# Side-chain swaps in a minibinder for a PepSY-like protein

The target is a PepSY-like domain-containing protein from Brachyspira.

Target sequence: MQLSSIPQNAQNFIKQHFANVKVTFIERDWEDIEVYLENGTQIDFFPNGDWKEVKCYGNMPATILPANVMNTIRRTYPNAAIIKIEKQFTIFEIKLNNMMELYVDNNGQLLGQKWDD

Starting binder sequence: SIINVLKRALKKLEKNPKKYIKKVINDLMEAFEKSADAEQKRSLNALIEIATEAEKTGSKELFKQLIKLLKFFIETFEEKAKKQ

Predicted starting complex, target first:
């Protein structure tokens, strides 16, 4: 499956946040479009091309989340790296490499956190 | 308690989401008005926003997200209650 065969907004998301990282393959099922990058990043999109989830071990781009959400994560755990982001309606579910899971709204309010084992 | 409000909402939505969504929204709004706790108000507001959009659109994805968030907050508030 070629990159040109997925929705334009999904293509734009990859170009915006993962410029200069090659796509290794794309998998589609009935629930989502899964894009795998050469650096080990996995990006999941809904069938309409809206981004759903990003898994990135090492260099999660700071540009995906709104700045106020990033600020909240950094204030809460300044030494942890983001390894997974899931976009939901008006909230972001964020997983850190310290095994914590955070829920933060679009306004940067921390809604809760739990240890994710 | 907020835990009981959330558990009742979850039970109703798992039984019949379309039938109970308006009742769930009203119950969440009532809990929001009664709560004096800022964290509880933020959690309830997030639930109300998702529930309102789910009711408006009928989106199965939004109902899934609402149920997931209810379970998350139930767990979070139960854990806090145990630490007291």
């Amino acid at each position: 499956m070629q990159l040109s065969s997925i929705p334009q907004n999904a293509q734009n998301f990859i170009k915006q946040h993962f410029a200069n990282v090659k796509v290794t393959f794309i998998e589609r099922d009935w629930e989502d479009i899964e894009v795998y990058l050469e650096n080990g990043t996995q990006i999941d999109f809904f069938p309409n091309g809206d981004w759903k989830e990003v898994k990135c071990y090492g260099n999660m781009p700071a540009t995906i989340l709104p700045a106020n959400v990033m600020n909240t994560i950094r204030r809460t755990y300044p030494n942890a790296a983001i390894i997974k982001i899931e976009k939901q309606f008006t909230i972001f579910e964020i997983k850190l490499n310290n095994m914590m899971e955070l829920y933060v709204d679009n306004n940067g309010q921390l809604l809760g956190q739990k240890w994710d084992d | 308690s907020i835990i009981n409000v959330l558990k009742r909402a979850l039970k109703k939505l798992e039984k019949n989401p379309k039938k109970y969504i308006k009742k769930v929204i009203n119950d969440l709004m009532e809990a929001f008005e009664k709560s004096a706790d800022a964290e509880q108000k933020r959690s309830l507001n997030a639930l109300i926003e998702i529930a309102t959009e789910a009711e408006k659109t009928g989106s199965k994805e939004l109902f899934k997200q609402l149920i997931k968030l209810l379970k998350f907050f139930i767990e979070t508030f139960e854990e806090k209650a145990k630490k007291q």

All structures and binding outcomes here are computed predictions about the interface, and none has been checked by experiment.

## 1. What does E39N/Q65L/F73Y do?

The binder's Gln65 rests against target Gln88 and hydrogen-bonds to the backbone of target Phe89. Binder Phe73 meets target Leu111, which binder Glu39 only grazes. The calculation strongly disfavors this mutant and finds no reliable placement for it. Leucine's side chain cannot make that hydrogen bond, which may be part of the cost.

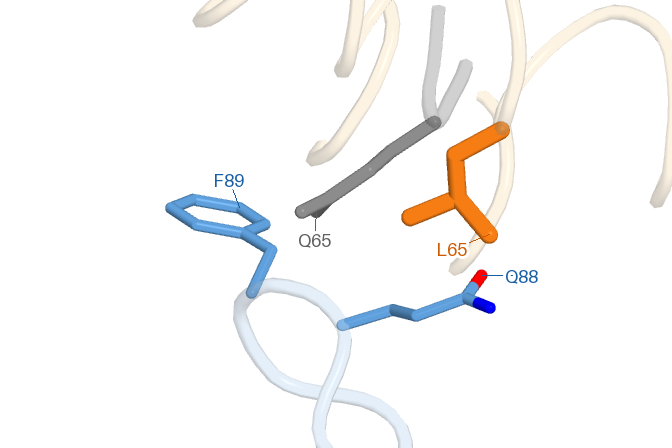
Q65L beside target Gln88 and Phe89, with the old side chain in gray, the new one in orange and target residues in blue. Dashes in these pictures mark polar contacts in a single prediction; the text counts only contacts that most of the models share.

## 2. How does F72L/E75S fare?

Binder Phe72 lies across the target's Tyr103, Gly112, Gln113 and Lys114, and binder Glu75 brushes that lysine. The mutant is a poorer predicted binder, with an uncertain pose. Leucine probably covers these strands less well than a flat ring, though the serine could also contribute.

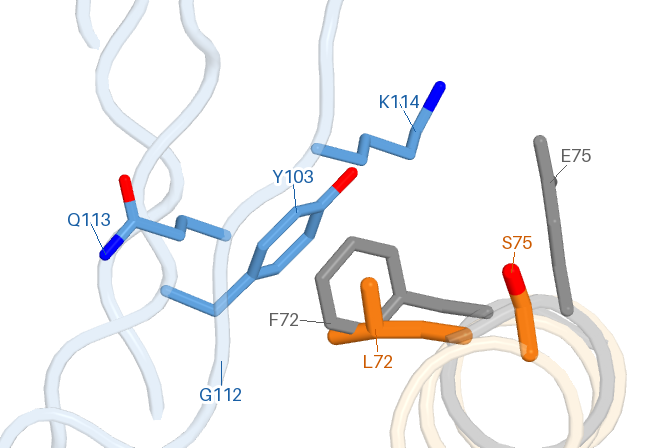
F72L and E75S with target Tyr103, Gly112, Gln113 and Lys114.

## 3. What happens with E39Y/Q65R?

These swaps replace binder Glu39, at the edge of target Leu111, and binder Gln65, the partner of target Gln88 and Phe89. Predicted binding is much poorer, and no convincing complex emerges. Arginine may be too long for the spot where glutamine reaches the target backbone.

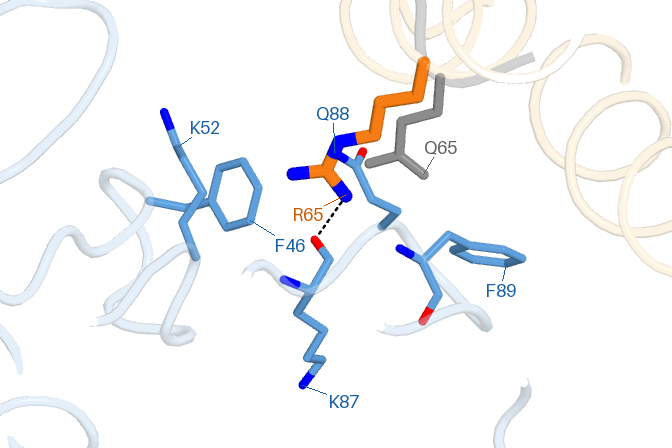
Q65R among target Phe46, Lys52, Lys87, Gln88 and Phe89.

## 4. What comes of K41L/E49I/T76V?

In the binder, Glu49 hydrogen-bonds to target Thr90, Thr76 skims target Gln113, and Lys41 has no lasting contact. The calculation favors this mutant, which becomes the parent sequence for the swaps that follow.

Binder Ile49 now leans on target Phe89, and binder Phe72 extends its reach to target Glu101. The other two swaps add no contacts of their own. Covering the target's loop phenylalanine with a hydrophobic side chain is a plausible source of the gain.

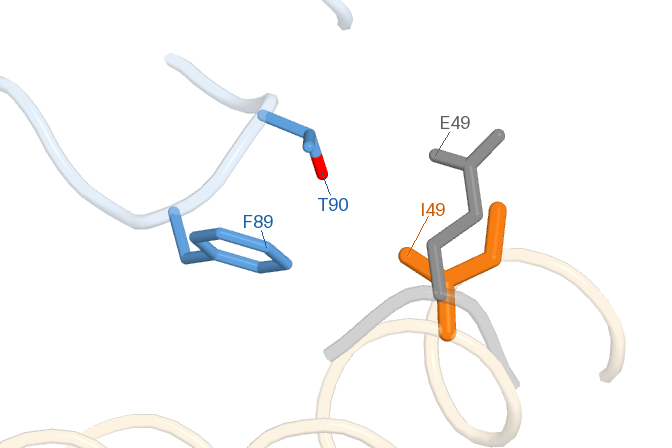
E49I next to target Phe89 and Thr90.

## 5. Where does K68N/F72W lead?

Binder Lys68 forms salt bridges with target Glu86 and Glu93, while binder Phe72 covers the patch around target Tyr103. This pair is heavily disfavored, leaving no dependable pose. Asparagine lacks the charge that suits those glutamates, and tryptophan may be too bulky for the patch. Either could be responsible.

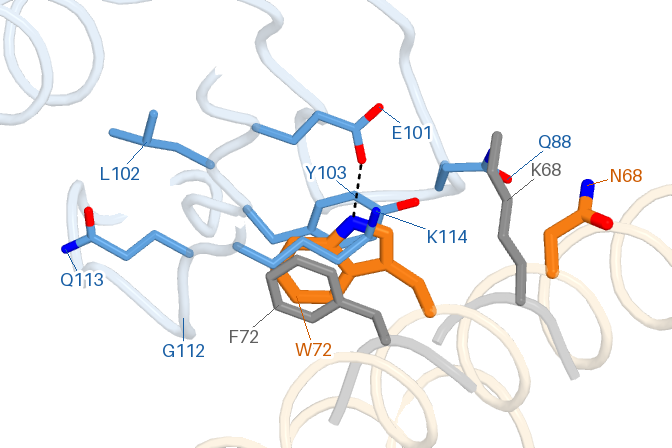
F72W and K68N facing target residues including Gln88, Glu101, Tyr103 and Lys114.

## 6. What is the effect of Q65D/L69F/F73L?

Along the binder's fourth helix, Gln65 meets target Gln88 and Phe89, Leu69 sits on target Ile91 and Tyr103, and Phe73 covers target Leu111. The result is a better predicted binder, and all three swaps enter the parent sequence.

Binder Phe69 spans target Ile91, Tyr103 and Leu111, apparently taking over as binder Leu73 draws back. Binder Ile49 and Ile50 gain contact with target Thr90 and Ile91, respectively. Binder Asp65 stays against target Gln88 but loses the backbone hydrogen bond and, like binder Glu61, sits near the similarly charged target Glu86. Better packing may outweigh those costs.

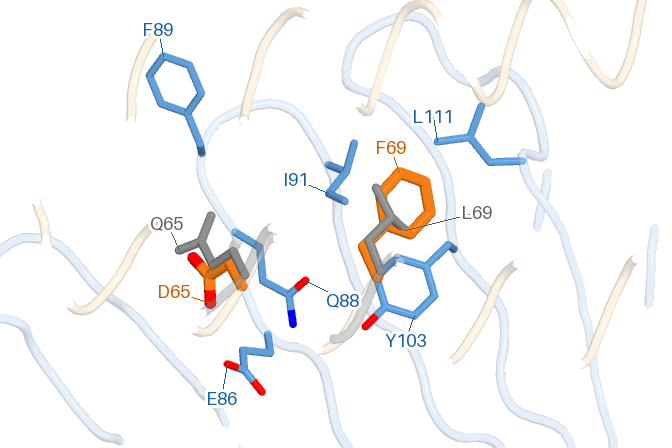
L69F and Q65D with target Glu86, Gln88, Phe89, Ile91, Tyr103 and Leu111.

## 7. How does A46V/D65F/F69L compare?

Binder Ala46 just reaches target Ile91 and Leu111, both also covered by binder Phe69, and binder Asp65 adjoins target Gln88. The mutant comes out as a far poorer predicted binder.

The new valine fits against target Ile91 and Leu111, and the new phenylalanine meets target Gln88, Ile91 and Tyr103. But binder Leu69 holds only target Tyr103, and binder Ile49, Ile50 and Glu61 lose or exchange partners. Extra bulk nearby seems not to replace a ring at position 69.

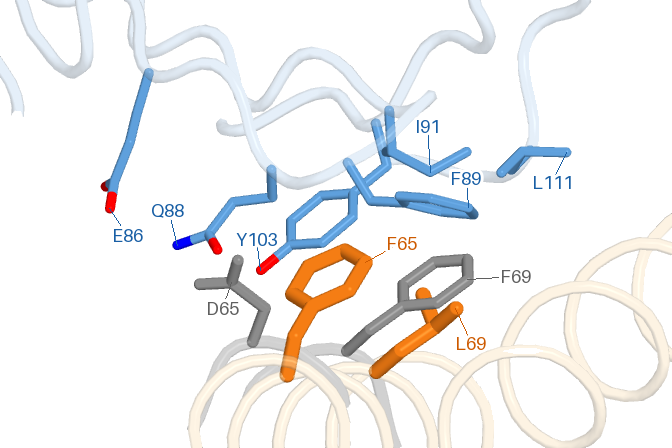
D65F and F69L against target residues including Gln88, Ile91, Tyr103 and Leu111.

## 8. What does K34N/E75D change?

Binder Lys34 makes no sustained target contact, while binder Glu75 now lies against target Lys114 in a salt bridge. The pair is favored by the calculation and carried forward. Binder Asp75 keeps the same interactions and Asn34 adds none, so the contacts do not explain the gain.

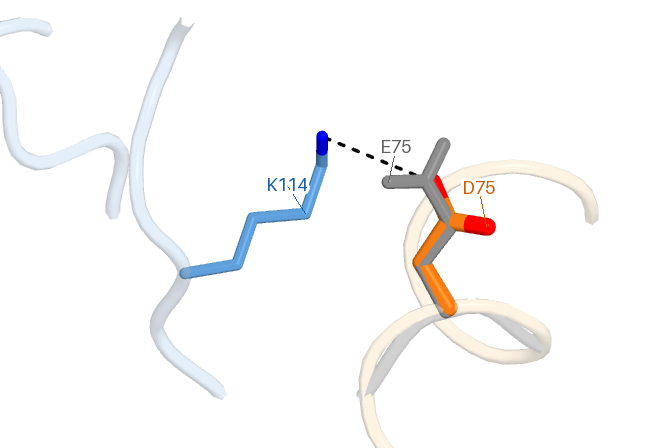
E75D beside target Lys114.

## 9. How does E39D/K68D turn out?

Binder Glu39 grazes target Leu111. Binder Lys68 pairs with target Glu86 and Glu93, although target Lys84 is also close. The calculation strongly disfavors the mutant.

Binder Asp39 has no regular partner, and Asp68 merely brushes target Tyr103. With the salt bridges gone, reversing the charge opposite an acidic patch is the likelier cause.

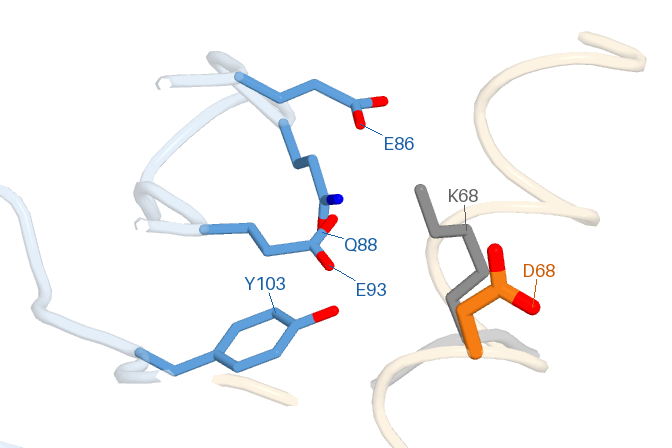
K68D with target Glu86, Gln88, Glu93 and Tyr103.

## 10. What follows from A46T/E53A/F69V?

Binder Glu53 rests on target Phe89. Binder Phe69 covers target Ile91, Tyr103 and Leu111, with binder Ala46 at the rim of that patch. This is a much poorer predicted binder, without a trustworthy pose. Shortening the side chains at 53 and 69 probably strips packing from both the loop and the strands.

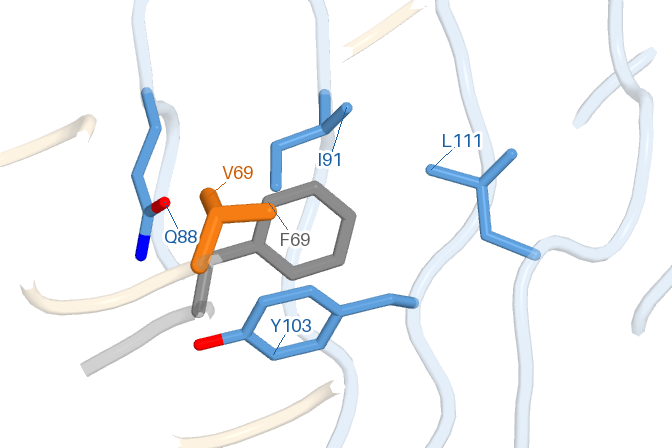
F69V opposite target Gln88, Ile91, Tyr103 and Leu111.

## 11. What does N45K/L62I bring?

Binder Leu62 touches target Phe89, whereas binder Asn45 has no consistent partner. The calculation favors the mutant, making it the parent sequence.

Binder Ile62 stays on target Phe89, and binder Lys45 remains unengaged. Binder Asp65 gains a hydrogen bond to the target's Phe89 backbone and binder Ala46 settles onto target Leu111, while binder Ile49 leaves target Phe89 and Thr90. Isoleucine's different branching may subtly reseat the binder against this loop.

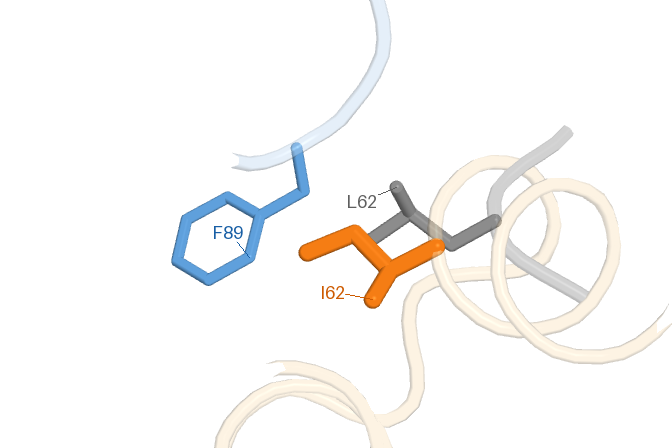
L62I alongside target Phe89.

## 12. How does the calculation treat E33N/S35T?

Neither Glu33, in the binder's second helix, nor Ser35, in a binder loop, keeps contact with the target. Predicted binding is essentially unchanged, and the parent sequence stays. The replacements also lie off the interface, which probably explains the indifference.

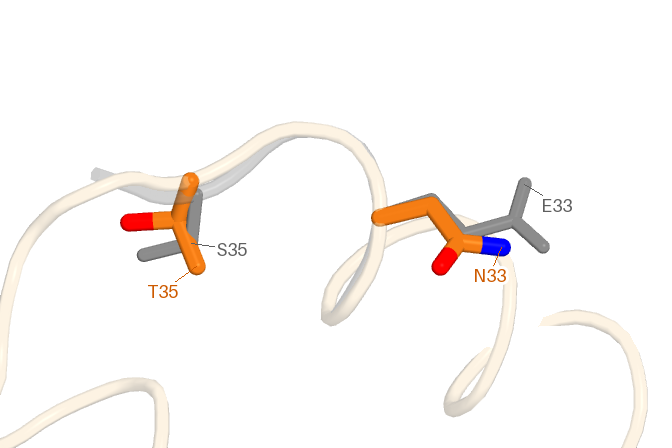
E33N and S35T, with no target residue near enough to be drawn.

## 13. What results from E61K/F69Y/D75E?

Binder Glu61 contacts target Phe46, binder Phe69 covers the hydrophobic patch, and binder Asp75 pairs with target Lys114. The combination is strongly disfavored.

All those contacts survive, and binder Tyr69 even adds a hydrogen bond to the backbone of target Leu111, so the cause is unclear. Burying a hydroxyl, reversing the charge at 61 or undoing E75D could each carry a cost.

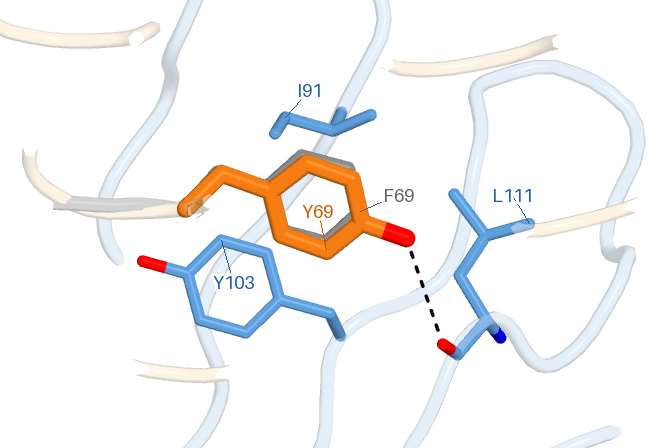
F69Y with target Ile91, Tyr103 and Leu111.

## 14. How does E61S/F72W/D75N perform?

Binder Phe72 nestles against target Glu101 through Tyr103 and Gly112 through Lys114. Binder Glu61 and Asp75 meet target Phe46 and Lys114, respectively. A far poorer predicted binder results, and its placement is unresolved. Tryptophan again may fit badly, but neutralizing the aspartate also rules out its salt bridge.

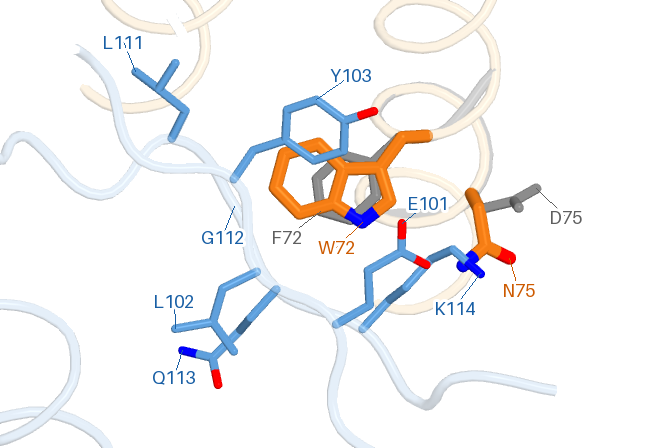
F72W and D75N, overlaid on the parent sequence's pose, near target residues including Glu101, Tyr103 and Lys114.

## 15. What about S35T/E61Q?

Binder Ser35 lies off the interface, and binder Glu61 leans on target Phe46. The calculation shows no real preference, so neither swap is kept. Binder Thr35 stays clear of the target and Gln61 preserves the contact with target Phe46, suggesting that this contact needs no negative charge.

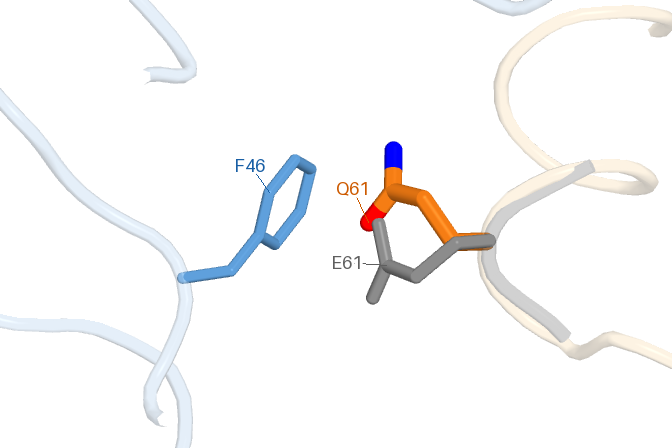
E61Q next to target Phe46.

## 16. What happens under E53M/F69I?

The swaps replace binder Glu53, on target Phe89, and binder Phe69, on target Ile91, Tyr103 and Leu111. This mutant is disfavored by a wide margin.

Binder Ile69 reaches the same partners, but the pose moves and binder Met53 only skims target Thr90. Binder Arg42, Ile50 and Glu61 lose target Gln109, Ile91 and Phe46, respectively. Side-chain shape seems to matter here as well as hydrophobicity.

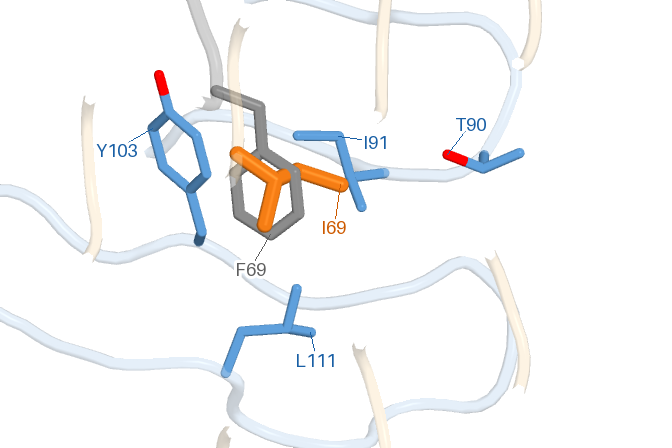
F69I among target Thr90, Ile91, Tyr103 and Leu111.

## 17. How does D65L/K68Q play out?

Binder Asp65 touches target Gln88 and bonds to the target's Phe89 backbone, close to the acidic target Glu86. Binder Lys68 bridges to that glutamate and target Glu93. Predicted binding drops steeply.

Binder Leu65 keeps only target Gln88, and binder Gln68 hydrogen-bonds to target Glu93 and Tyr103. Binder Ile50, Glu61 and Phe72 also shed contacts. Relieving the repulsion apparently cannot repay the loss of the backbone bond and salt bridges.

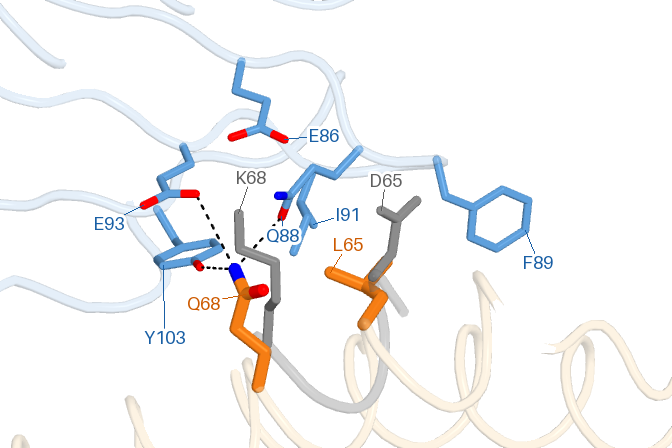
K68Q and D65L with target Glu86, Gln88, Phe89, Ile91, Glu93 and Tyr103.

## What this target wants

The best design is mutant 11, carrying K34N/K41L/N45K/E49I/L62I/Q65D/L69F/F73L/E75D/T76V. It is a far better predicted binder than the starting design, with a confidently modelled interface.

Final sequence: SIINVLKRALKKLEKNPKKYIKKVINDLMEAFENSADAEQLRSLKALIIIATEAEKTGSKEIFKDLIKFLKFLIDVFEEKAKKQ

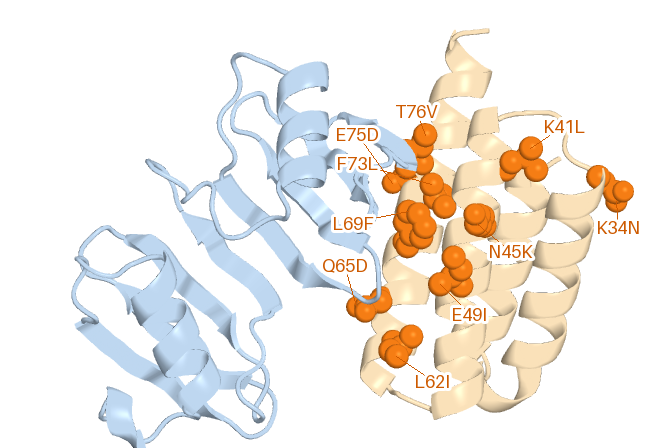
The final complex, with the target in pale blue, the binder in pale orange and side chains that differ from the start as orange spheres.

Every mutant combines swaps, so preferences at single positions are inferences. The binder's fourth helix carries most of the interface, and there the predictions favor phenylalanine at 69, over target Ile91, Tyr103 and Leu111, and at 72, across the strands around target Tyr103 and Gly112. They also favor matched charges: lysine at 68 for target Glu86 and Glu93, and aspartate at 75 for target Lys114.

Around the target's Phe89 loop, the favored design packs binder Ile50, Glu53 and Ile62, with a compact polar residue at 65 to hydrogen-bond to the backbone. Binder position 61 accepts glutamate or glutamine against target Phe46.

The predictions argue against mutants that replace either key phenylalanine with an aliphatic side chain or a larger aromatic one, remove the positive charge at 68, or put a hydrophobic residue or arginine at 65.